Q: What surface does the binder cover on this target, a PIN domain nuclease from Chloroflexota?

A: A patch of helices and neighboring loops that mixes hydrophobic side chains with charged ones. Every structure and binding outcome here comes from computation, with nothing measured.

Q: The target sequence is: MIQTPILIRSGTVGKPEPELARHRVIGLDTSPFIYLFERHPRYFSLSEAIFDYLKLPGIHGVTSIITLIETCVQPQRVGRQDLVEIYERALLGQSQVETIPIMPPVAKRAIALRVDYGFRVPDALQIAAALEQGATLFITNDRRLKKCTDLTVLALGDCL

The starting design, a 90-residue minibinder, is: GEEEPAERLDRVYLNILRHFFPDQKGKDLFRLAAIEIRRQVAGGSEGNEELAEAIFSSDAFSPEERAFLREKRAEGLSNSEIVDAFEAAQ

All swaps are in the binder. What does V12W/Y13F do?

A: Both sit in helix 1, with no known partners because the starting design has no reliable placement on the target. The mutant ranks worse. It also fails to settle, so contacts cannot explain the difference.

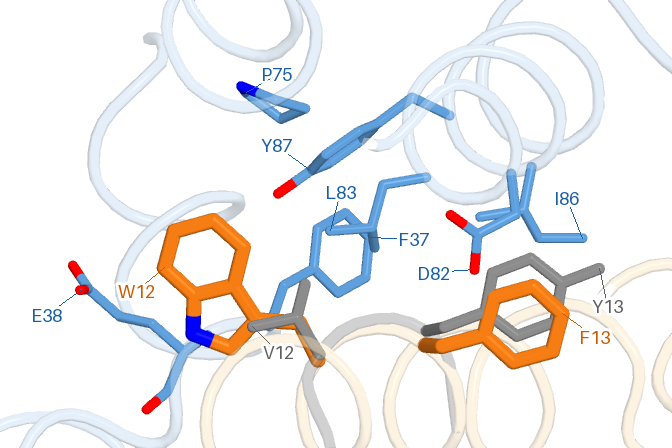
V12W/Y13F with target F37, I86 and Y87, showing old side chains in gray, new ones in orange and target residues in blue. Each close-up shows one of several predicted models, with close polar atoms joined by dashes; the description keeps to bonds found in a majority of the models.

Q: What about P5A/H19Y/N48D?

A: P5 and H19 are in helix 1 and N48 is in helix 3, again without known partners. This mutant ranks better and becomes the current lead. It adopts a defined pose, with Y19 lying against target L36, F44 and E48 and hydrogen bonding to E48. Tyrosine plausibly suits this spot by offering both a ring and a hydroxyl. A5 and D48 make no lasting contact, but removing proline may steady the helix, so the credit is shared.

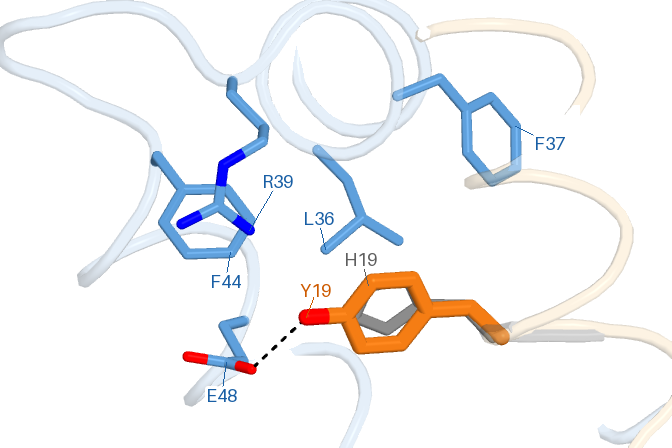
H19Y with target L36, F44 and E48.

Q: With those swaps carried forward, how does R11K/N15M/F20V fare?

A: In helix 1, R11 grazes target F37, while N15 hydrogen bonds to that residue's backbone and touches target R39. F20 nestles among target F33, F37, F51 and A90. Predicted affinity decreases sharply. The pose becomes uncertain, perhaps because valine is too small for that aromatic cluster, though the other swaps may contribute.

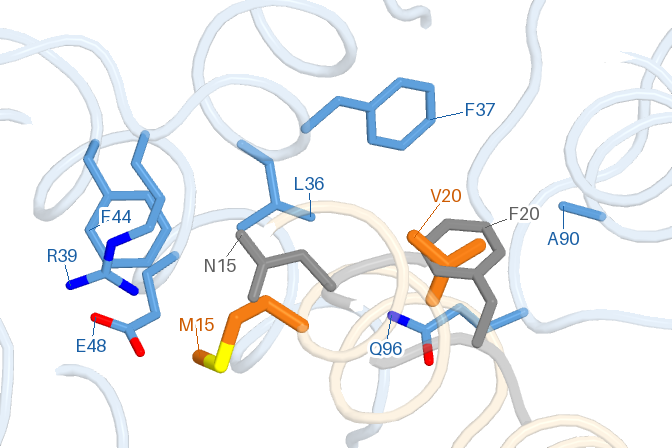
F20V and N15M with target L36, F37, R39 and A90.

Q: And V12I/Y19P?

A: V12 touches target F37, E38, L83 and Y87, and Y19 has its ring contacts and its bond to target E48. The pair comes out far behind in the prediction. No dependable pose remains. Proline is the likelier cause, since it removes the ring and hydroxyl and disrupts helical hydrogen bonding.

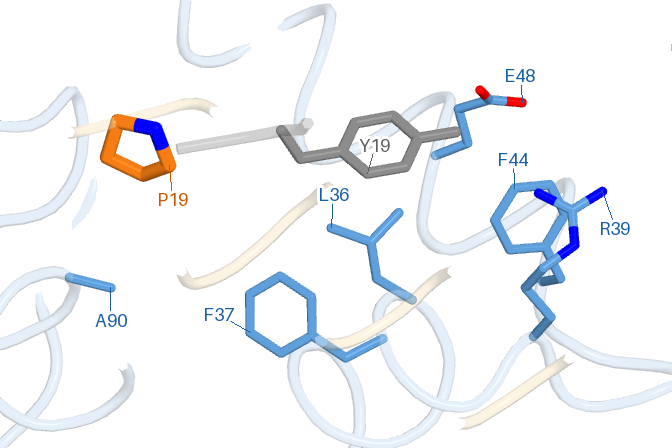
Y19P overlaid on the lead's pose, with target L36, F44 and E48.

Q: What happens with V12L/I16K/L17R?

A: V12 lies beside target F37 and Y87, I16 meets target F37, I86 and Y87, and L17 rests on target I86. The swaps are predicted to diminish binding greatly. The binder loses its placement, probably because positive charges now face a hydrophobic surface.

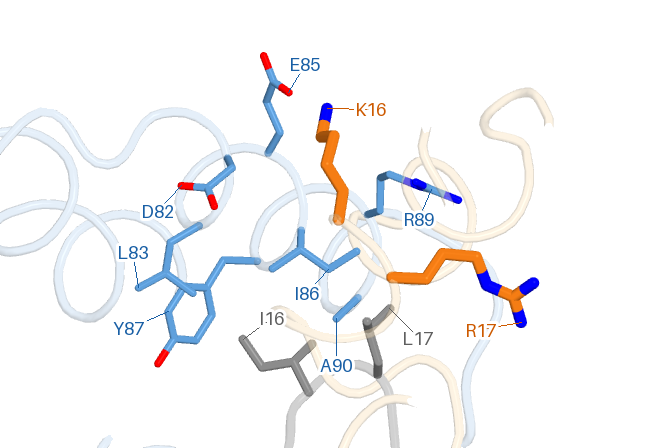
I16K and L17R overlaid on the lead's pose, with target I86, Y87 and R89.

Q: How about I16E/F21L?

A: I16 occupies that hydrophobic patch, and F21, in the loop after helix 1, covers target I86, R89 and A90. This mutant ranks far worse. Its pose is unresolved. Burying glutamate would be costly, suggesting that position 16 tolerates neither charge, although the loss of the F21 ring could also matter.

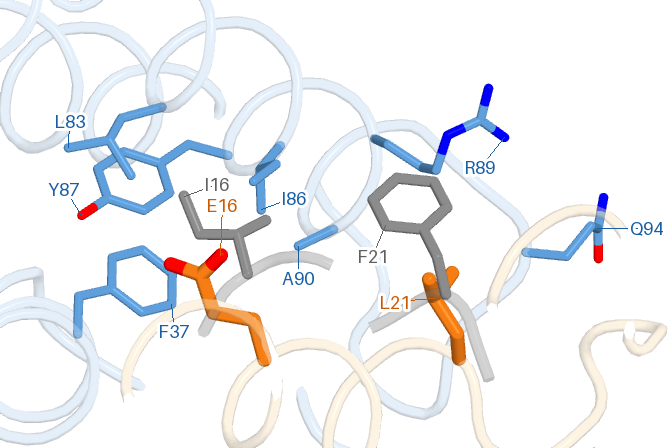
I16E/F21L with target F37, I86, R89 and A90.

Q: What does D10I/Y19Q do?

A: D10 in helix 1 forms a salt bridge with target R80, and Y19 spans target L36, F44 and E48. Predicted affinity decreases steeply. The model no longer places the binder with confidence. Isoleucine cannot form the bridge and glutamine lacks tyrosine's broad ring, so either could be responsible.

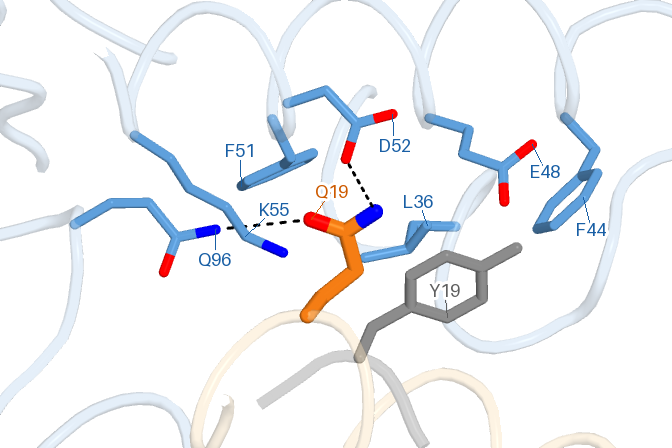
Y19Q with target L36, F44 and E48.

Q: And L9I/F20I/K25R?

A: L9 in helix 1 leans on target R80 and L83, F20 fills the aromatic cluster, and K25 in helix 2 has no consistent partner. The mutant falls far behind in the prediction. It has no settled pose. Isoleucine, like valine, branches close to the backbone and may lack the reach needed at position 20.

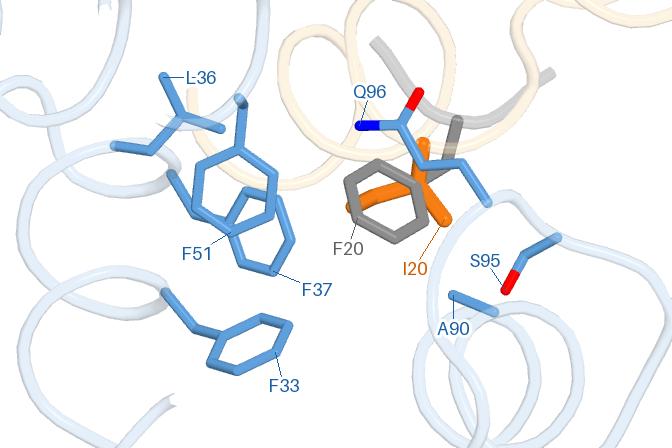
F20I with target F33, F37, F51 and A90.

Q: How does I16K/Y19W compare?

A: I16 sits against target F37, I86 and Y87, while Y19 bonds to target E48. It ranks much worse than the current lead. The placement is lost. Lysine again puts charge into a hydrophobic patch, and tryptophan adds bulk without the hydroxyl; their effects cannot be separated.

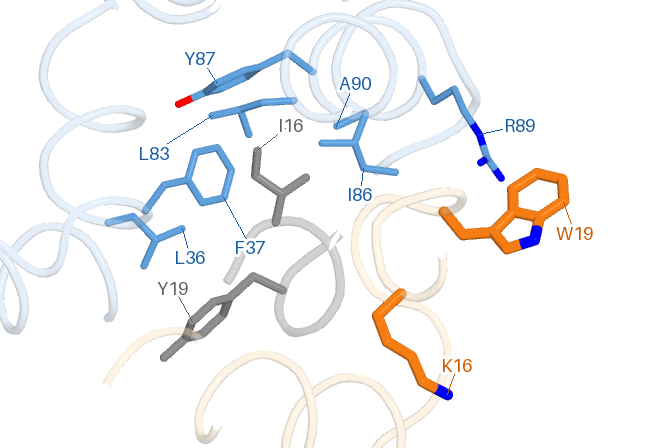
Y19W and I16K overlaid on the lead's pose, with target L36, F37, I86 and Y87.

Q: What about R11K/L29Y?

A: R11 brushes target F37, and L29 in helix 2 just reaches target R89. These swaps are predicted to diminish binding. The pose turns unreliable, which such light contacts do not explain.

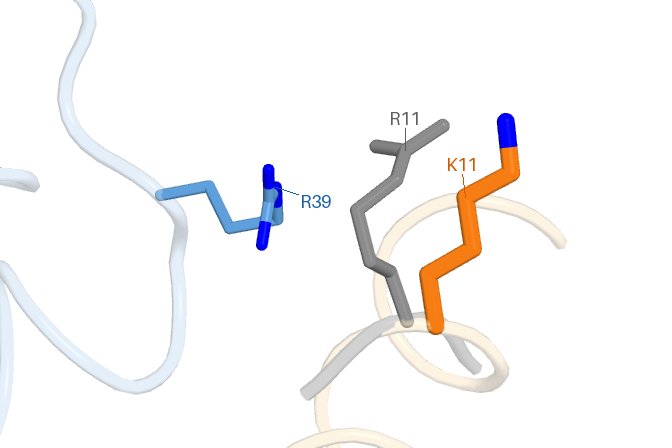
R11K with target R39.

Q: And R8F/D10M/F21Y?

A: R8 in helix 1 has no regular partner, D10 pairs with target R80, and F21 touches target I86, R89 and A90. Predicted affinity decreases by a wide margin. No clear pose emerges. Losing the salt bridge, which also accompanied the drop with D10I/Y19Q, is one possible cause.

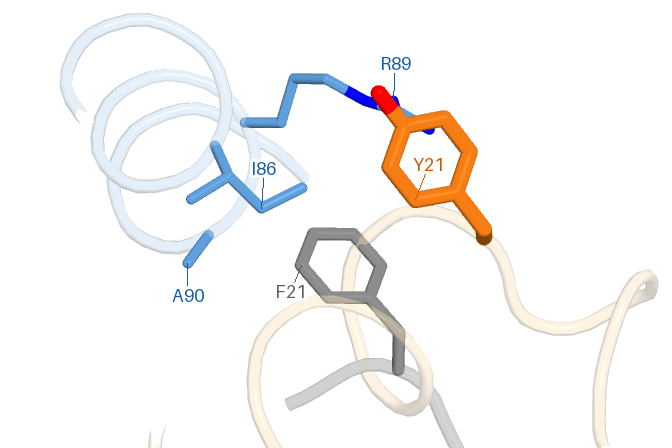
F21Y overlaid on the lead's pose, with target I86, R89 and A90.

Q: What comes of V12I/I16L/I55L?

A: V12 and I16 both contact target F37 and Y87, while I55 in helix 3 makes no stable contact with the target. The mutant ranks worse. Its placement is doubtful even though every swap stays hydrophobic, hinting that shape matters too, at the interface or within the binder.

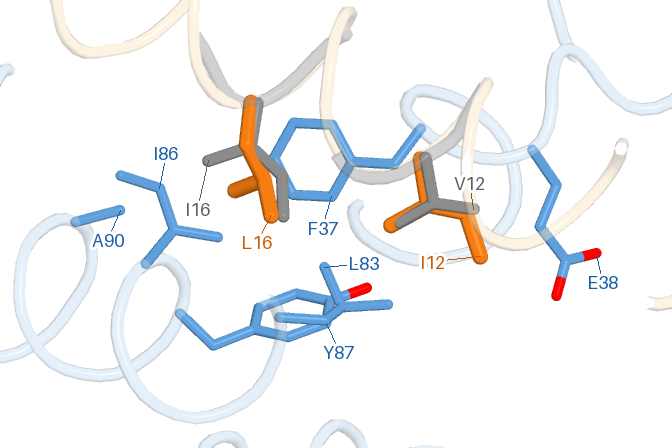
V12I and I16L with target F37, L83, I86 and Y87.

Q: How does R8E/N15V do?

A: R8 lacks a steady partner, while N15 bonds to the backbone of target F37 and touches target F37 and R39. The pair comes out far ahead in the prediction and becomes the current lead. The pose shifts: E8 forms a salt bridge with target R80, replacing the one from binder D10, and V15 settles against target L36 and F44. The backbone of binder A5 now bonds to target R80, and binder L9 moves from target R80 and L83 to D82 and I86. Reversing a charge near an arginine and bringing a nonpolar side chain to a hydrophobic surface probably both help, though neither is tested alone.

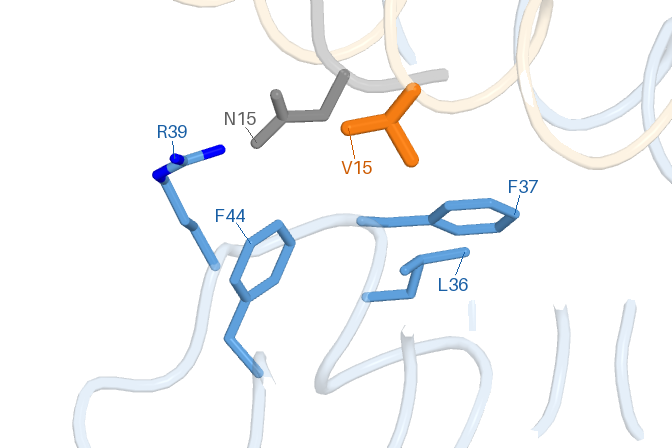
N15V with target L36, F37, R39 and F44.

Q: Building on that lead, what does Y13F/F21P do?

A: In the shifted pose, Y13 touches target I86 and F21 touches target S95. The mutant ranks about the same, so the lead stays. F13 keeps the I86 contact, P21 skims target Q94 and Q96, and binder P22 gains target Q94. Binder F20 loses target S95 and V97, and binder Q40 loses its hydrogen bond to target E85. Apparently neither the hydroxyl at 13 nor the ring at 21 is essential here.

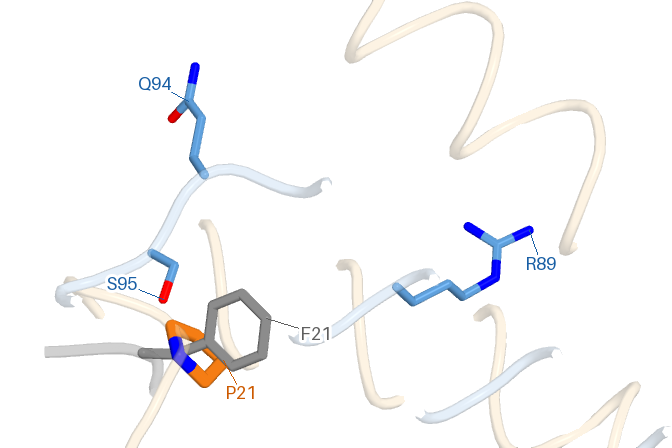
F21P with target R89, Q94 and S95.

Q: And L9K/F20L/S80A?

A: L9 contacts target D82 and I86, and S80 in helix 5 has a backbone hydrogen bond with target R89. F20 sits among target F33, L36, F37, F51, A90, S95 and V97, its backbone bonded to that of target Q96. The swaps are predicted to diminish binding substantially. K9 retains only target D82, and A80 has no lasting contact. L20 keeps target F37, F51, A90 and the Q96 bond but loses the rest. Binder V15 also leaves target F44, and binder F30 leaves target I86 and R89. Despite some new contacts elsewhere, thinner hydrophobic packing is the likely cost.

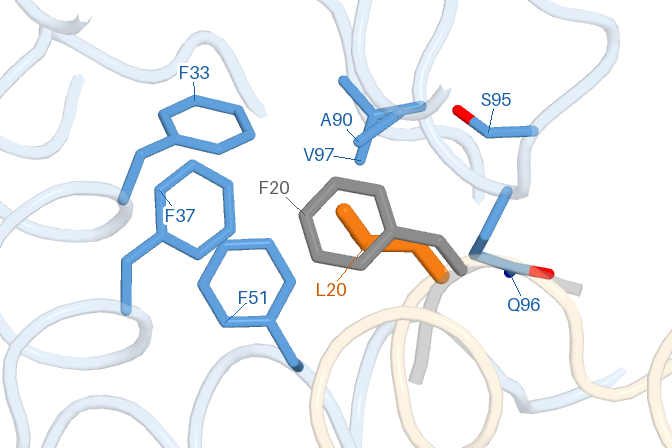
F20L with target F33, F37, F51 and Q96.

Q: What about R18K/F20M?

A: R18 in helix 1 lies near the like charge of target K55, and F20 occupies the aromatic cluster. Predicted affinity is essentially unchanged, and the lead is kept. K18 makes a backbone hydrogen bond with target K55, as does binder R11 with target R39. M20 holds target F33, F37, F51, A90 and the Q96 bond. Long, flexible methionine may fit where the branched side chains struggle, reaching target F33 as leucine does not, though K18 could be offsetting a loss.

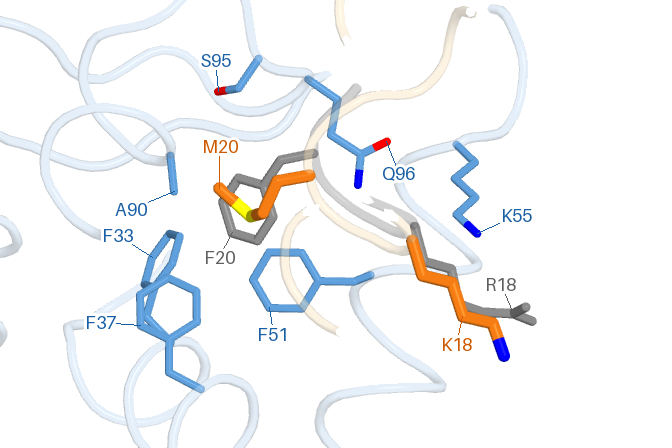
F20M/R18K with target F33, F37, F51 and K55.

Q: How does Y19W/Q40M fare?

A: Y19 now contacts target L36, E48, F51, D52 and K55, still hydrogen bonding to E48. Q40 in helix 2 bonds to target E85. The mutant ranks far worse. Its pose is undefined. The E85 bond disappears in Y13F/F21P without evident cost, which points toward tryptophan fitting poorly in tyrosine's place.

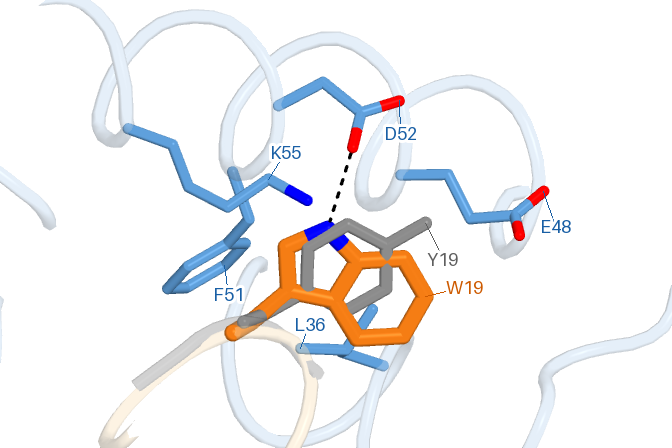
Y19W with target L36, E48, F51 and K55.

Q: And I16T/Q90E?

A: I16 rests against target F37, I86 and A90, and Q90, at the binder's C-terminus, lightly touches target Q94. Predicted affinity decreases greatly. The binder has no secure placement. Smaller, polar threonine probably covers the hydrophobic patch poorly, though the added terminal charge may contribute.

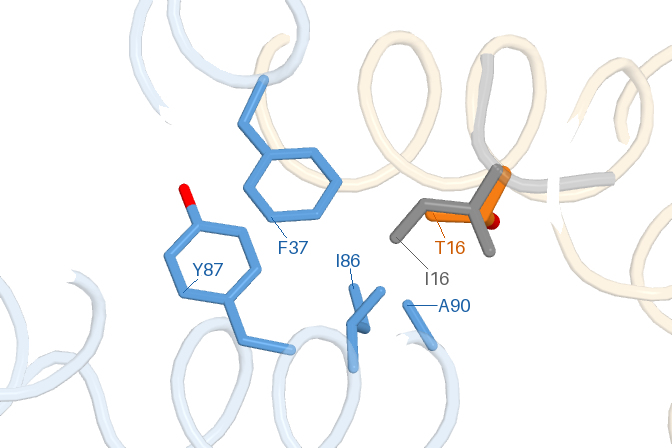
I16T with target F37, I86, Y87 and A90.

Q: Which design is best overall?

A: The one carrying P5A/R8E/N15V/H19Y/N48D, which ranks far better than the start and has a confidently predicted interface.

Its sequence is: GEEEAAEELDRVYLVILRYFFPDQKGKDLFRLAAIEIRRQVAGGSEGDEELAEAIFSSDAFSPEERAFLREKRAEGLSNSEIVDAFEAAQ

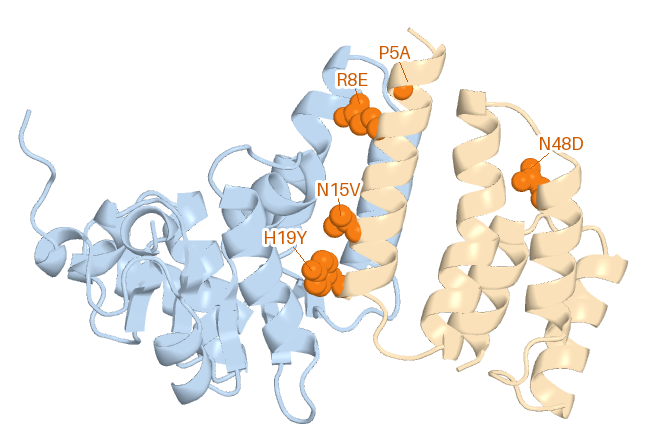
The final complex, with the target in pale blue, the binder in pale orange and side chains that differ from the start as orange spheres.

Q: What does this target want from a binder?

A: The predictions favor a helix that lays nonpolar side chains across the hydrophobic patch, with polar partners at its edges. On the binder, that means glutamate at 8 for target R80, leucine at 9 for target I86, valine at 12 for target Y87, valine at 15 for target L36 and F44, and isoleucine at 16 for target F37, I86 and A90. Position 19 favors tyrosine, bonded to target E48. Position 20 favors phenylalanine, or perhaps methionine, reaching target F33, F37 and F51. Binder F30 and I37 in helix 2 add cover over target I86, and binder D84 forms a salt bridge with target R89. Positions 13, 18 and 21 appear more forgiving in the final pose.

The predictions disfavor charged or polar residues at 16, branched aliphatic ones at 20, and proline, glutamine or tryptophan at 19. Every mutant combines swaps, so these preferences for individual positions remain inferences.